Researcher: The target is YgcP, an uncharacterized protein from Escherichia coli, and the binder is a nanobody.

Target sequence: MPLLHLLRQNPVIAAVKDNASLQLAIDSECQFISVLYGNICTISNIVKKIKNAGKYAFIHVDLLEGASNKEVVIQFLKLVTEADGIISTKASMLKAARAEGFFCIHRLFIVDSISFHNIDKQVAQSNPDCIEILPGCMPKVLGWVTEKIRQPLIAGGLVCDEEDARNAINAGVVALSTTNTGVWTLAKKLL

Starting nanobody: QVQLVESGGGVVQPGRSLRLSCAASGFTFGNYDEGWYRQAPGKQRELVASISYYGDRTYYADSVKGRFTISRDNSKNTMYLQMNSLKPEDTAVYYCAKDVRRGGRPWEQVWGQGTQVTVSS

Folding the sequences together gives this model.
């Protein structure tokens, strides 16, 4: 199955920041887990735990301790993990990730009109499979982004309850990414 | 409104080839995957092949790998399925599907009406 199709059917990504939240995400109904922690020594085992549970793993490479900002880190992750995708704020990392066959998520922060108007320039450099927009609790802004760019959109950050989640879906995102375990319980309800 | 129209189906002998086309009309927006699905009598609809907007990522069901090739021509809003070495097991109604987004609205999936492919000796 193509990963974007699966993501649309399973629109809640459990974002995890430590081993405790990783276990909670594995035990949840979420099918996608974003790893926001770890280091070059631990990342293989973290991803293996996710994959052994029959779930999909994304690695936020910018947050990986001991990893450089060089493309070789992507080759390393391809060699030592069965991760499905890479999240980064850096276009060069995502270009490398795409070349290795990873699903690519370009993470962008919309903090003012300048960052909003620069989205297409940043995205043209990375050619990602999805864009993650932070914060994810501003449905009007999400709607504007869906009108501006062609890539599927993930609402990230500050999705704290069912209302936030439904507003993001109704604004046109394909999925939402959150550390909030309460929202993880909505994985089957949002479709 | 978006409409999808399949064409190219028919009745052929085993080992022959067919080329299916899916023409899209109306407003379409977004870089989403498109796909071919099939439904044989008494079976559930299954994904046969899909292709990304830029054509650089493809998927094939194991039953068709090496025999079927998906492609797209974005200038004509048309997706193709080249079906070689057809087998009786490929007999089904073939549908194209496209995910569409209109800004500020939820996603929807649009389907064609289907085209019959029959492979029989």

Where is the site?

Modeller: It spans the target's N-terminal stretch from M1 to P11, a patch around R98, F102, N127 and D129, and the segments T146 to P152 and I169 to V174. Much of it is loop. Numbering is sequential along each chain, with no antibody scheme. All structures and outcomes here are computed rather than measured, with each effect coming from a comparison of predicted interfaces.

Researcher: The first round makes the swaps F29Y+G104H in the nanobody. What happens?

Modeller: The pair is predicted to be severely damaging. In CDR1, F29 rests against target E147, I149 and R150, while G104 in CDR3 skims target T146 and N170. Both replacements add bulk and might crowd the site, but the variant has no reliable pose to confirm that.

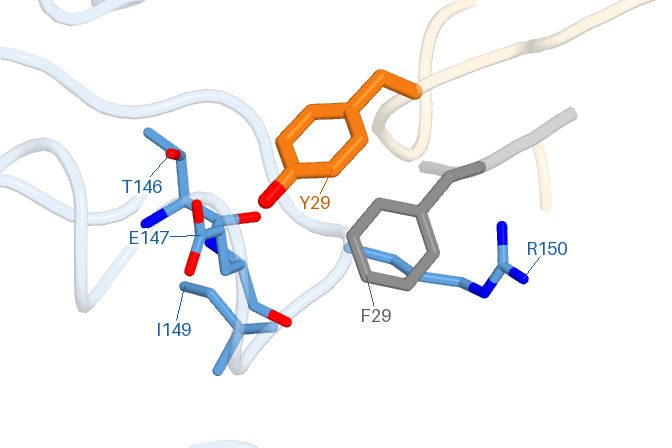
F29Y near target T146, E147, I149 and R150, with the old side chain gray, the new one orange and target residues blue. The close-ups each come from a single predicted structure, whose polar contacts are dashed; a bond that most other predictions lack is treated as absent in the text.

Researcher: What about R57D+R101Y?

Modeller: It ranks far worse than the start. R57 in CDR2 forms a salt bridge with target D129 and a hydrogen bond to the target's F102 backbone. R101 in CDR3 bonds to the backbone of target T146, I149 and Q151. No dependable pose remains, plausibly because aspartate would repel D129 and tyrosine cannot donate as many hydrogen bonds as arginine.

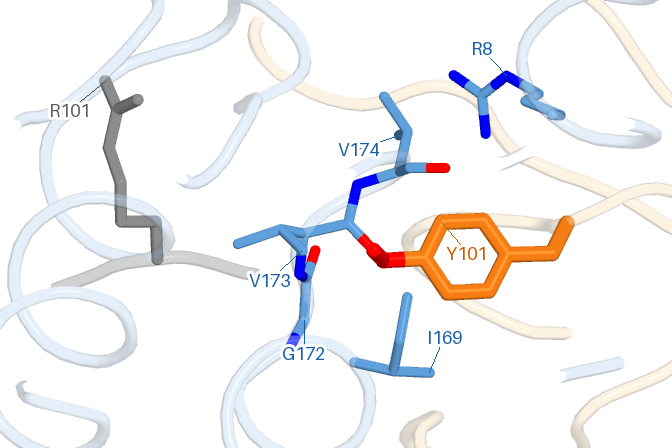
R101Y, with the old binder overlaid on the new pose, near target R8, I169 and V174.

Researcher: And G30S+D33F, both in CDR1?

Modeller: That is predicted to be tolerated, ranking about level, so the start remains the running best. S30 adds hydrogen bonds to the backbone of target T146 and I149, while position 33 stays in marginal contact. Binder D56 loses its salt bridge to target R98, so gains and losses may cancel.

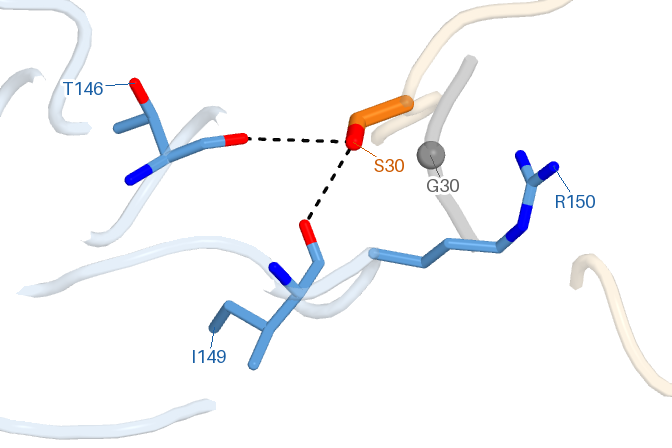
G30S beside target T146, I149 and R150.

Researcher: How does D56W+R57E+W107E+Q109H fare?

Modeller: It ranks far worse and cannot be placed with confidence. The swaps remove the CDR2 salt bridges to target R98 and D129, along with the CDR3 tryptophan lying against target R8 and V174. Disrupted charge pairing is one possible cause.

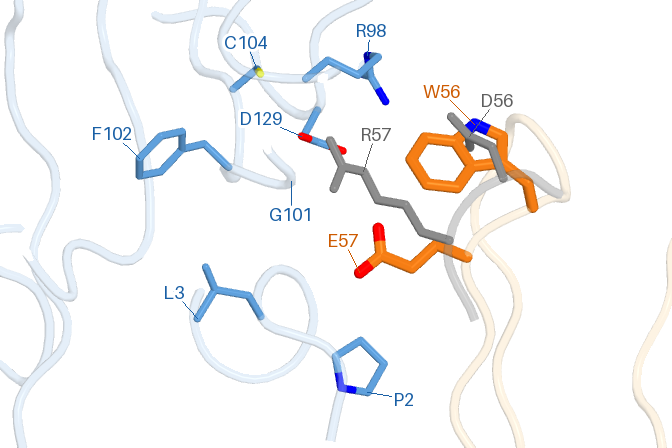
R57E and D56W with target R98, F102 and D129.

Researcher: What does R57F+R101L+R105L+W107M do?

Modeller: Heavy damage is predicted, again without a trustworthy pose. Binder R105 only grazes the target, but R57 and R101 donate hydrogen bonds to its backbone. Phenylalanine and leucine side chains cannot do that, which may explain the drop.

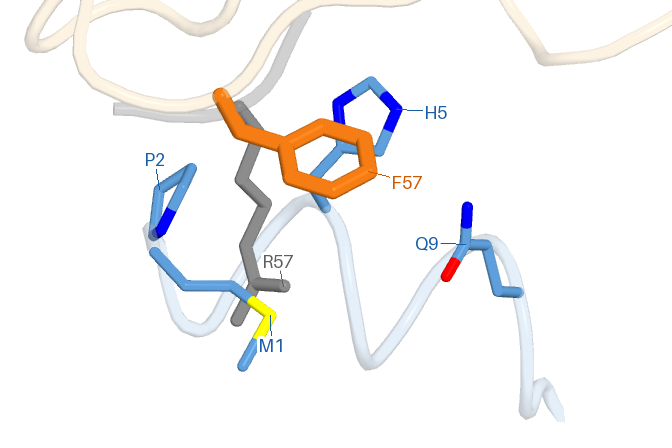
R57F, with the old binder overlaid on the new pose, near target M1, P2 and H5.

Researcher: Next is G30W+N31D+D56Y+G103E.

Modeller: This ranks far worse, and its placement is uncertain. Originally, binder N31 pairs backbone to backbone with target R150, and binder D56 pairs with target R98. Losing that aspartate could matter, as could putting large side chains on two glycine positions close to the target.

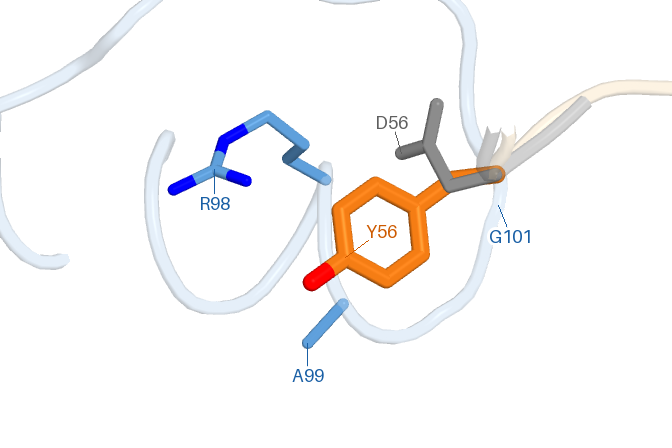
D56Y, with the old binder overlaid on the new pose, near target R98, A99 and G101.

Researcher: And R101Y+G103R, within CDR3?

Modeller: It is predicted to be damaging. R103 gains a salt bridge to target E147, but Y101 leans on target V174 and gives up the arginine's bonds to the backbone of target T146, I149 and Q151. The new charge pair apparently does not make up for them.

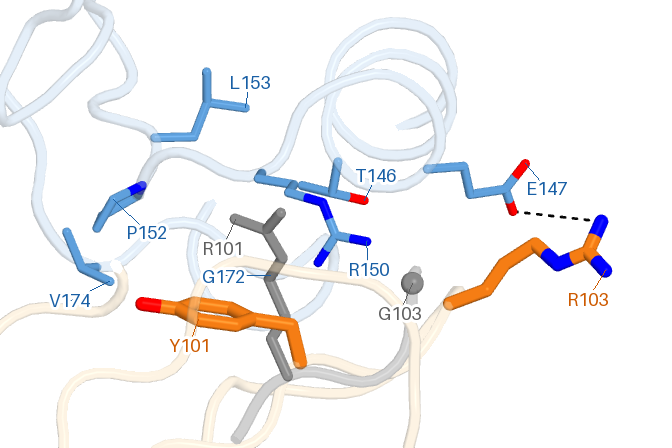
R101Y and G103R with target T146, E147 and V174.

Researcher: What comes of F29Q+Y32I+D56S+R105H?

Modeller: The design ranks far worse, leaving the start as the running best. It loses the CDR1 aromatic rings that meet target I149, R150 and P152, and the charge facing target R98. With no credible pose, I cannot say what the replacements touch.

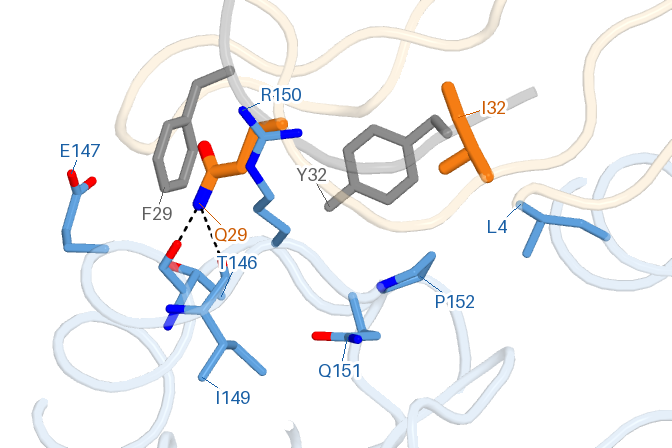
F29Q and Y32I with target I149, R150 and P152.

Researcher: How about Y59W+G103P?

Modeller: This is predicted to be advantageous and becomes the running best. W59 in CDR2 covers target M1 and P2 as tyrosine does, but with a broader ring. P103 settles against target E147, which glycine only brushes, and may stiffen CDR3. Either swap could be responsible.

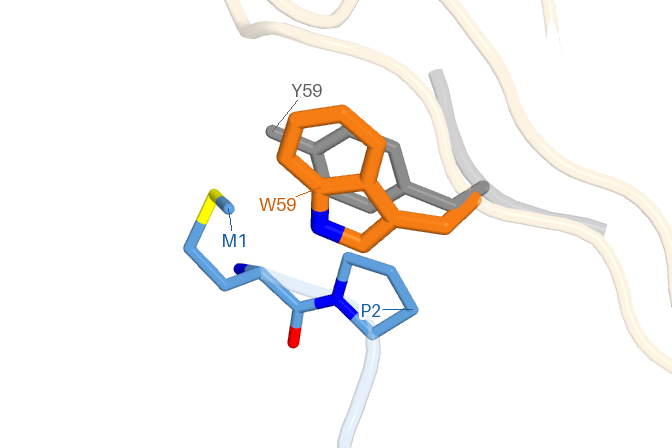
Y59W against target M1 and P2.

Researcher: On that background, what does D33E+S52N+Y53W+V100T give?

Modeller: It ranks better, and all four swaps carry forward. E33 forms a salt bridge with target R8 and contacts target L4, both scarcely reached by the shorter aspartate. W53 keeps a ring against target R150, N52 lightly meets target R98, and T100 has no lasting contact. Glutamate's reach is an appealing explanation, though it is not tested alone.

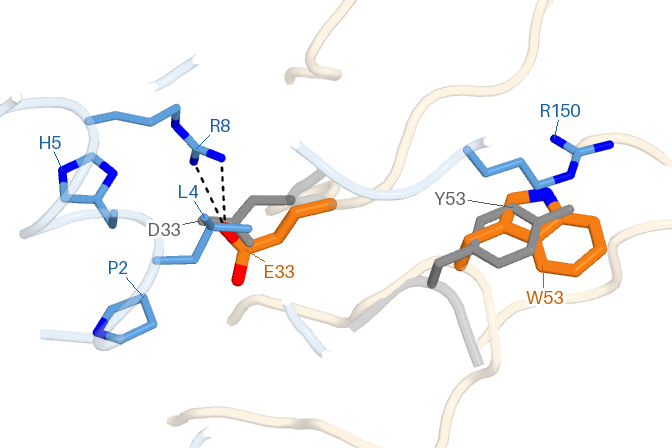
D33E and Y53W with target L4, R8 and R150.

Researcher: Then G30S+Y54D+R105K+W107Q?

Modeller: The set is predicted to be tolerated, with no real gain, and is not kept. The pose shifts. S30 makes a backbone hydrogen bond with target R150, and D54 trades tyrosine's bond to target Q151 for a salt bridge with that same R150. Against this, K105 and Q107 sit clear of the target, and binder Y32 leaves target Q151 and P152.

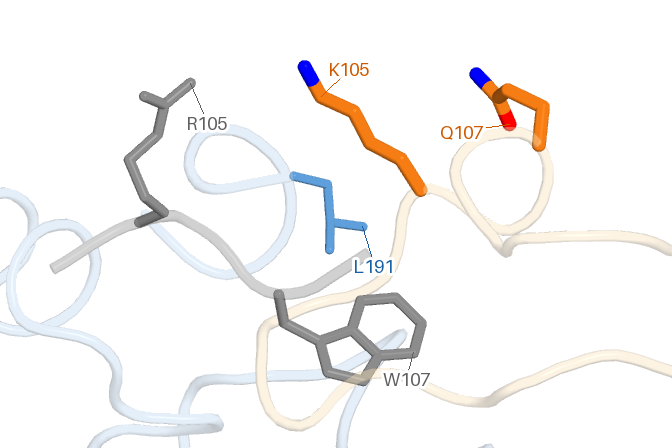
W107Q and R105K, with the old binder overlaid on the new pose, and target L191.

Researcher: What is the result for Y32L+N52Y+Y54N+W59A?

Modeller: It ranks far worse. Y52 gains a hydrogen bond to target D129, but L32 loses its hold on the target, N54 drops the bond to target Q151, and A59 retains target P2 without M1. Binder R101 also loses bonds to the target backbone. Shrinking three aromatic side chains probably leaves the surface poorly filled.

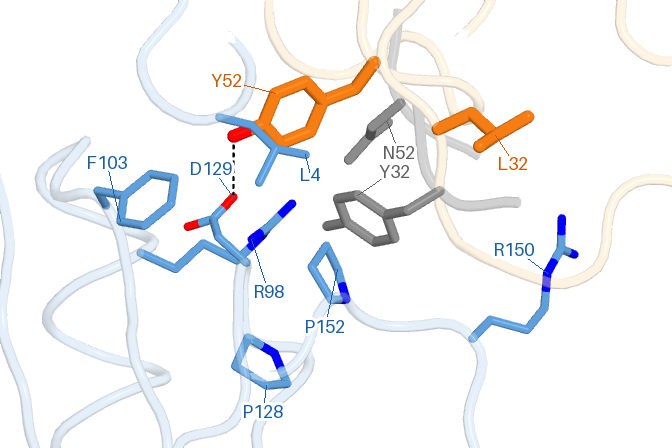
Y32L and N52Y with target L4, R98, D129 and P152.

Researcher: And G30S+E34M+D99E+W107Q?

Modeller: The prediction is advantageous, making this the running best. In a shifted pose, E99 hydrogen-bonds to target H5 in place of aspartate's salt bridge to target R8. S30 makes a backbone bond with target R150, and binder W53 spreads onto target D129 and Q151. M34 and Q107 make no consistent contact. G30S+W107Q also appears in a level round, which hints at a role for E34M or D99E, although the accompanying swaps there could mask a benefit.

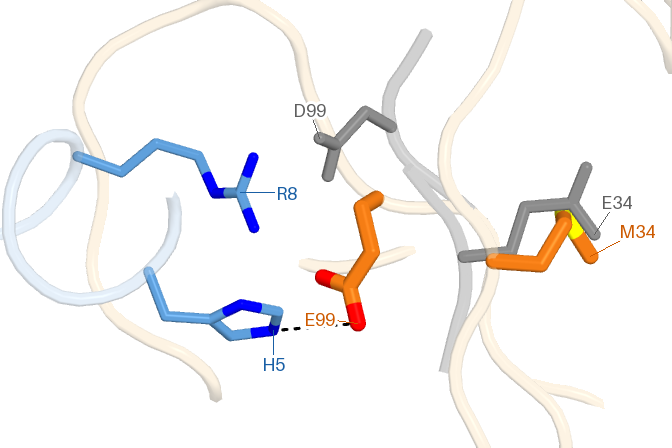
D99E and E34M with target H5 and R8.

Researcher: What happens with T100V+P103G?

Modeller: These reversions are predicted to be tolerated, ranking about the same, so the running best stands. V100 keeps the backbone bond to target R8. P103, which by now rests on target P11, I169 and V174, gives way to a glycine whose backbone bonds to target G172 and V173. One kind of contact seems to substitute for the other.

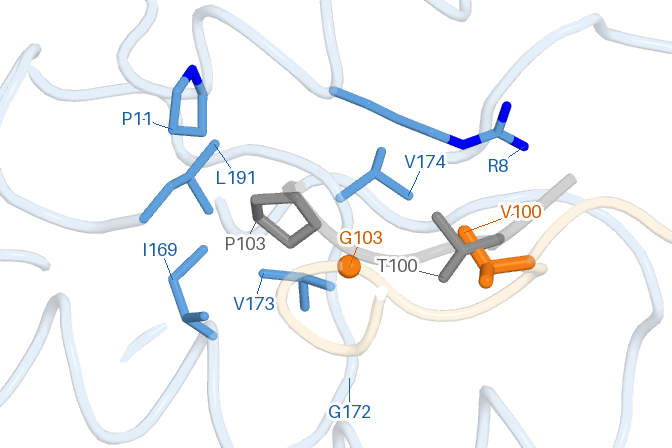
P103G and T100V with target R8, P11, G172 and V173.

Researcher: And with E33D+W59Y+E99D+Q107W?

Modeller: That ranks far worse, although all four are starting residues. The salt bridge from binder position 33 moves from target R8 to R150, while D99 takes up R8. Y59 still covers target M1 and P2, and W107 meets target P2 and H5. Binder R101 ends up near the like charge of target R150, which may hurt, but the contacts do not clearly explain so large a fall.

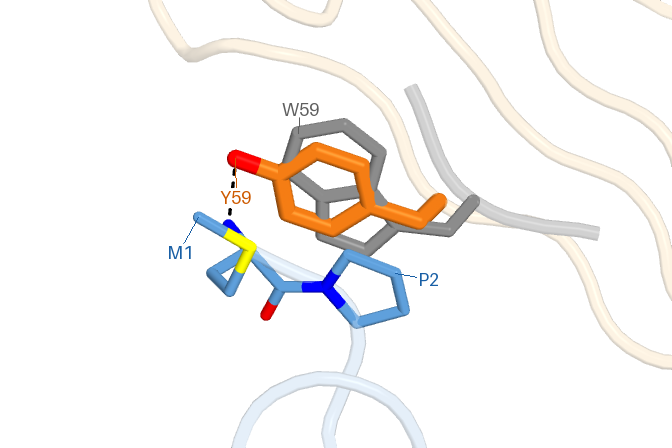
W59Y beside target M1 and P2.

Researcher: How does N31W+Y54W+R57Y+R105M compare?

Modeller: It is predicted to be very damaging, with no convincing pose. Tyrosine cannot reproduce the salt bridge from binder R57 to target D129. Binder N31 and Y54 already touch target R150, so two tryptophans there may also be too bulky.

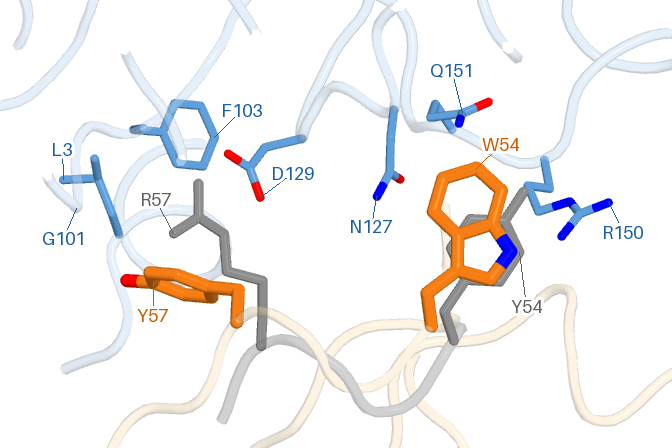
R57Y and Y54W with target N127, D129 and R150.

Researcher: What about W59Y+R101K+R102E+P103G?

Modeller: It ranks far worse. K101 still bonds to the target backbone, at T146 and I149 instead of I149 and R150, while E102 loses arginine's bond to the backbone of target N170. Y59 stays on target M1 and P2, and G103 bonds to target V173. Many contacts survive, so the cause is unclear, though the charge reversal and the smaller ring are candidates.

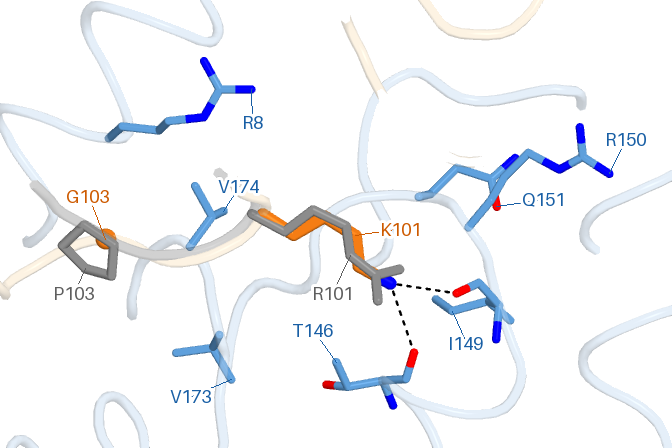
R101K and P103G with target T146, I149, R150 and V173.

Researcher: Next is W53S+D56Y+R57T+P103D.

Modeller: Severe damage is predicted, and the placement becomes unreliable. The swaps strip out the ring lying across target D129 and R150 to P152, along with the CDR2 salt bridges. They also put a charge where proline meets the target's nonpolar P11, I169 and V174. Any of these could contribute.

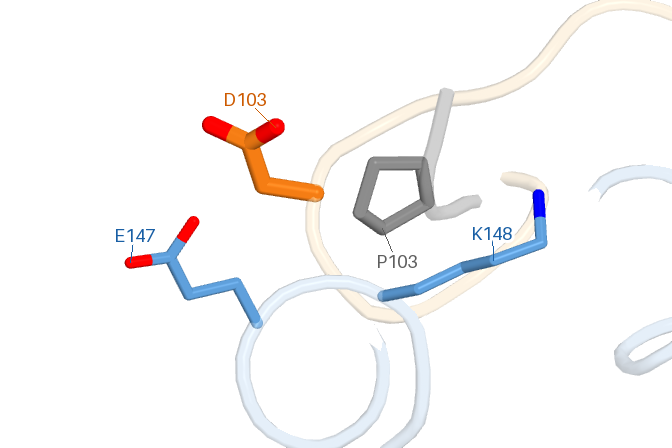
P103D, with the old binder overlaid on the new pose, near target E147 and K148.

Researcher: And N31G+D56Q+R57W+W59N?

Modeller: It ranks far worse, with no pose firm enough to interpret. The binder gives up side chains that meet target R150, pair with target R98 and D129, and cover target M1 and P2, probably weakening several parts of the interface together.

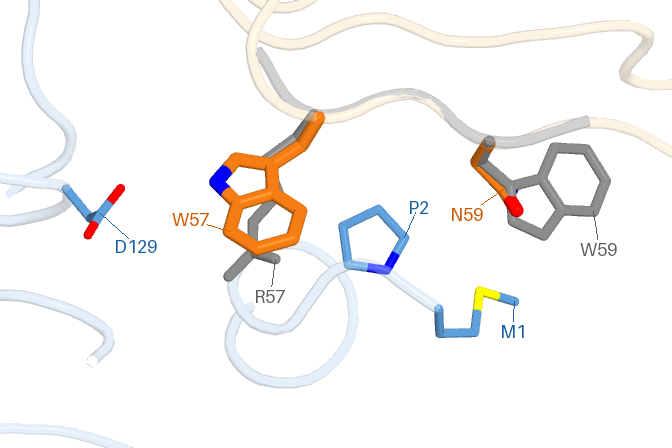
R57W and W59N, with the old binder overlaid on the new pose, near target M1, P2 and D129.

Researcher: Which design is best overall?

Modeller: The one combining Y59W+G103P, D33E+S52N+Y53W+V100T and G30S+E34M+D99E+W107Q. It ranks far better than the start, and its interface is predicted with confidence.

Final nanobody: QVQLVESGGGVVQPGRSLRLSCAASGFTFSNYEMGWYRQAPGKQRELVASINWYGDRTWYADSVKGRFTISRDNSKNTMYLQMNSLKPEDTAVYYCAKETRRPGRPQEQVWGQGTQVTVSS

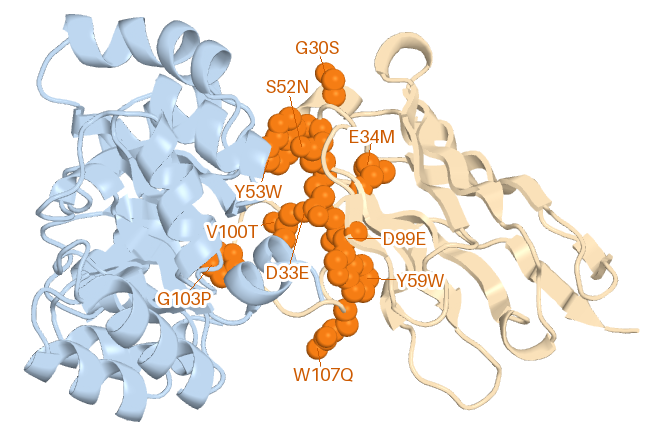
The final complex, with the target pale blue, the binder pale orange and side chains that differ from the start as orange spheres.

Researcher: So what does this target want from a binder?

Modeller: The predictions favor matched charges and hydrogen bonds to exposed loop backbone. In CDR2, that means an acidic D56 facing target R98 and a basic R57 reaching target D129 and the F102 backbone. In CDR3, arginines at 101 and 102 bond to the backbone around target I149 and N170. Glutamates at binder positions 33 and 99 reach target R8 and H5, while tryptophans at 53 and 59 cover the target's R150 loop and its N-terminus. Binder position 103 seems to accept proline or glycine, and 107 need not be aromatic.

The predictions disfavor replacing binder D56 or R57, since every variant that does so lacks a reliable pose. Every round that replaces binder R101 or shrinks W59 also ranks lower. Because the swaps always come in groups, these preferences are inferred from recurring patterns, and real binding remains unknown.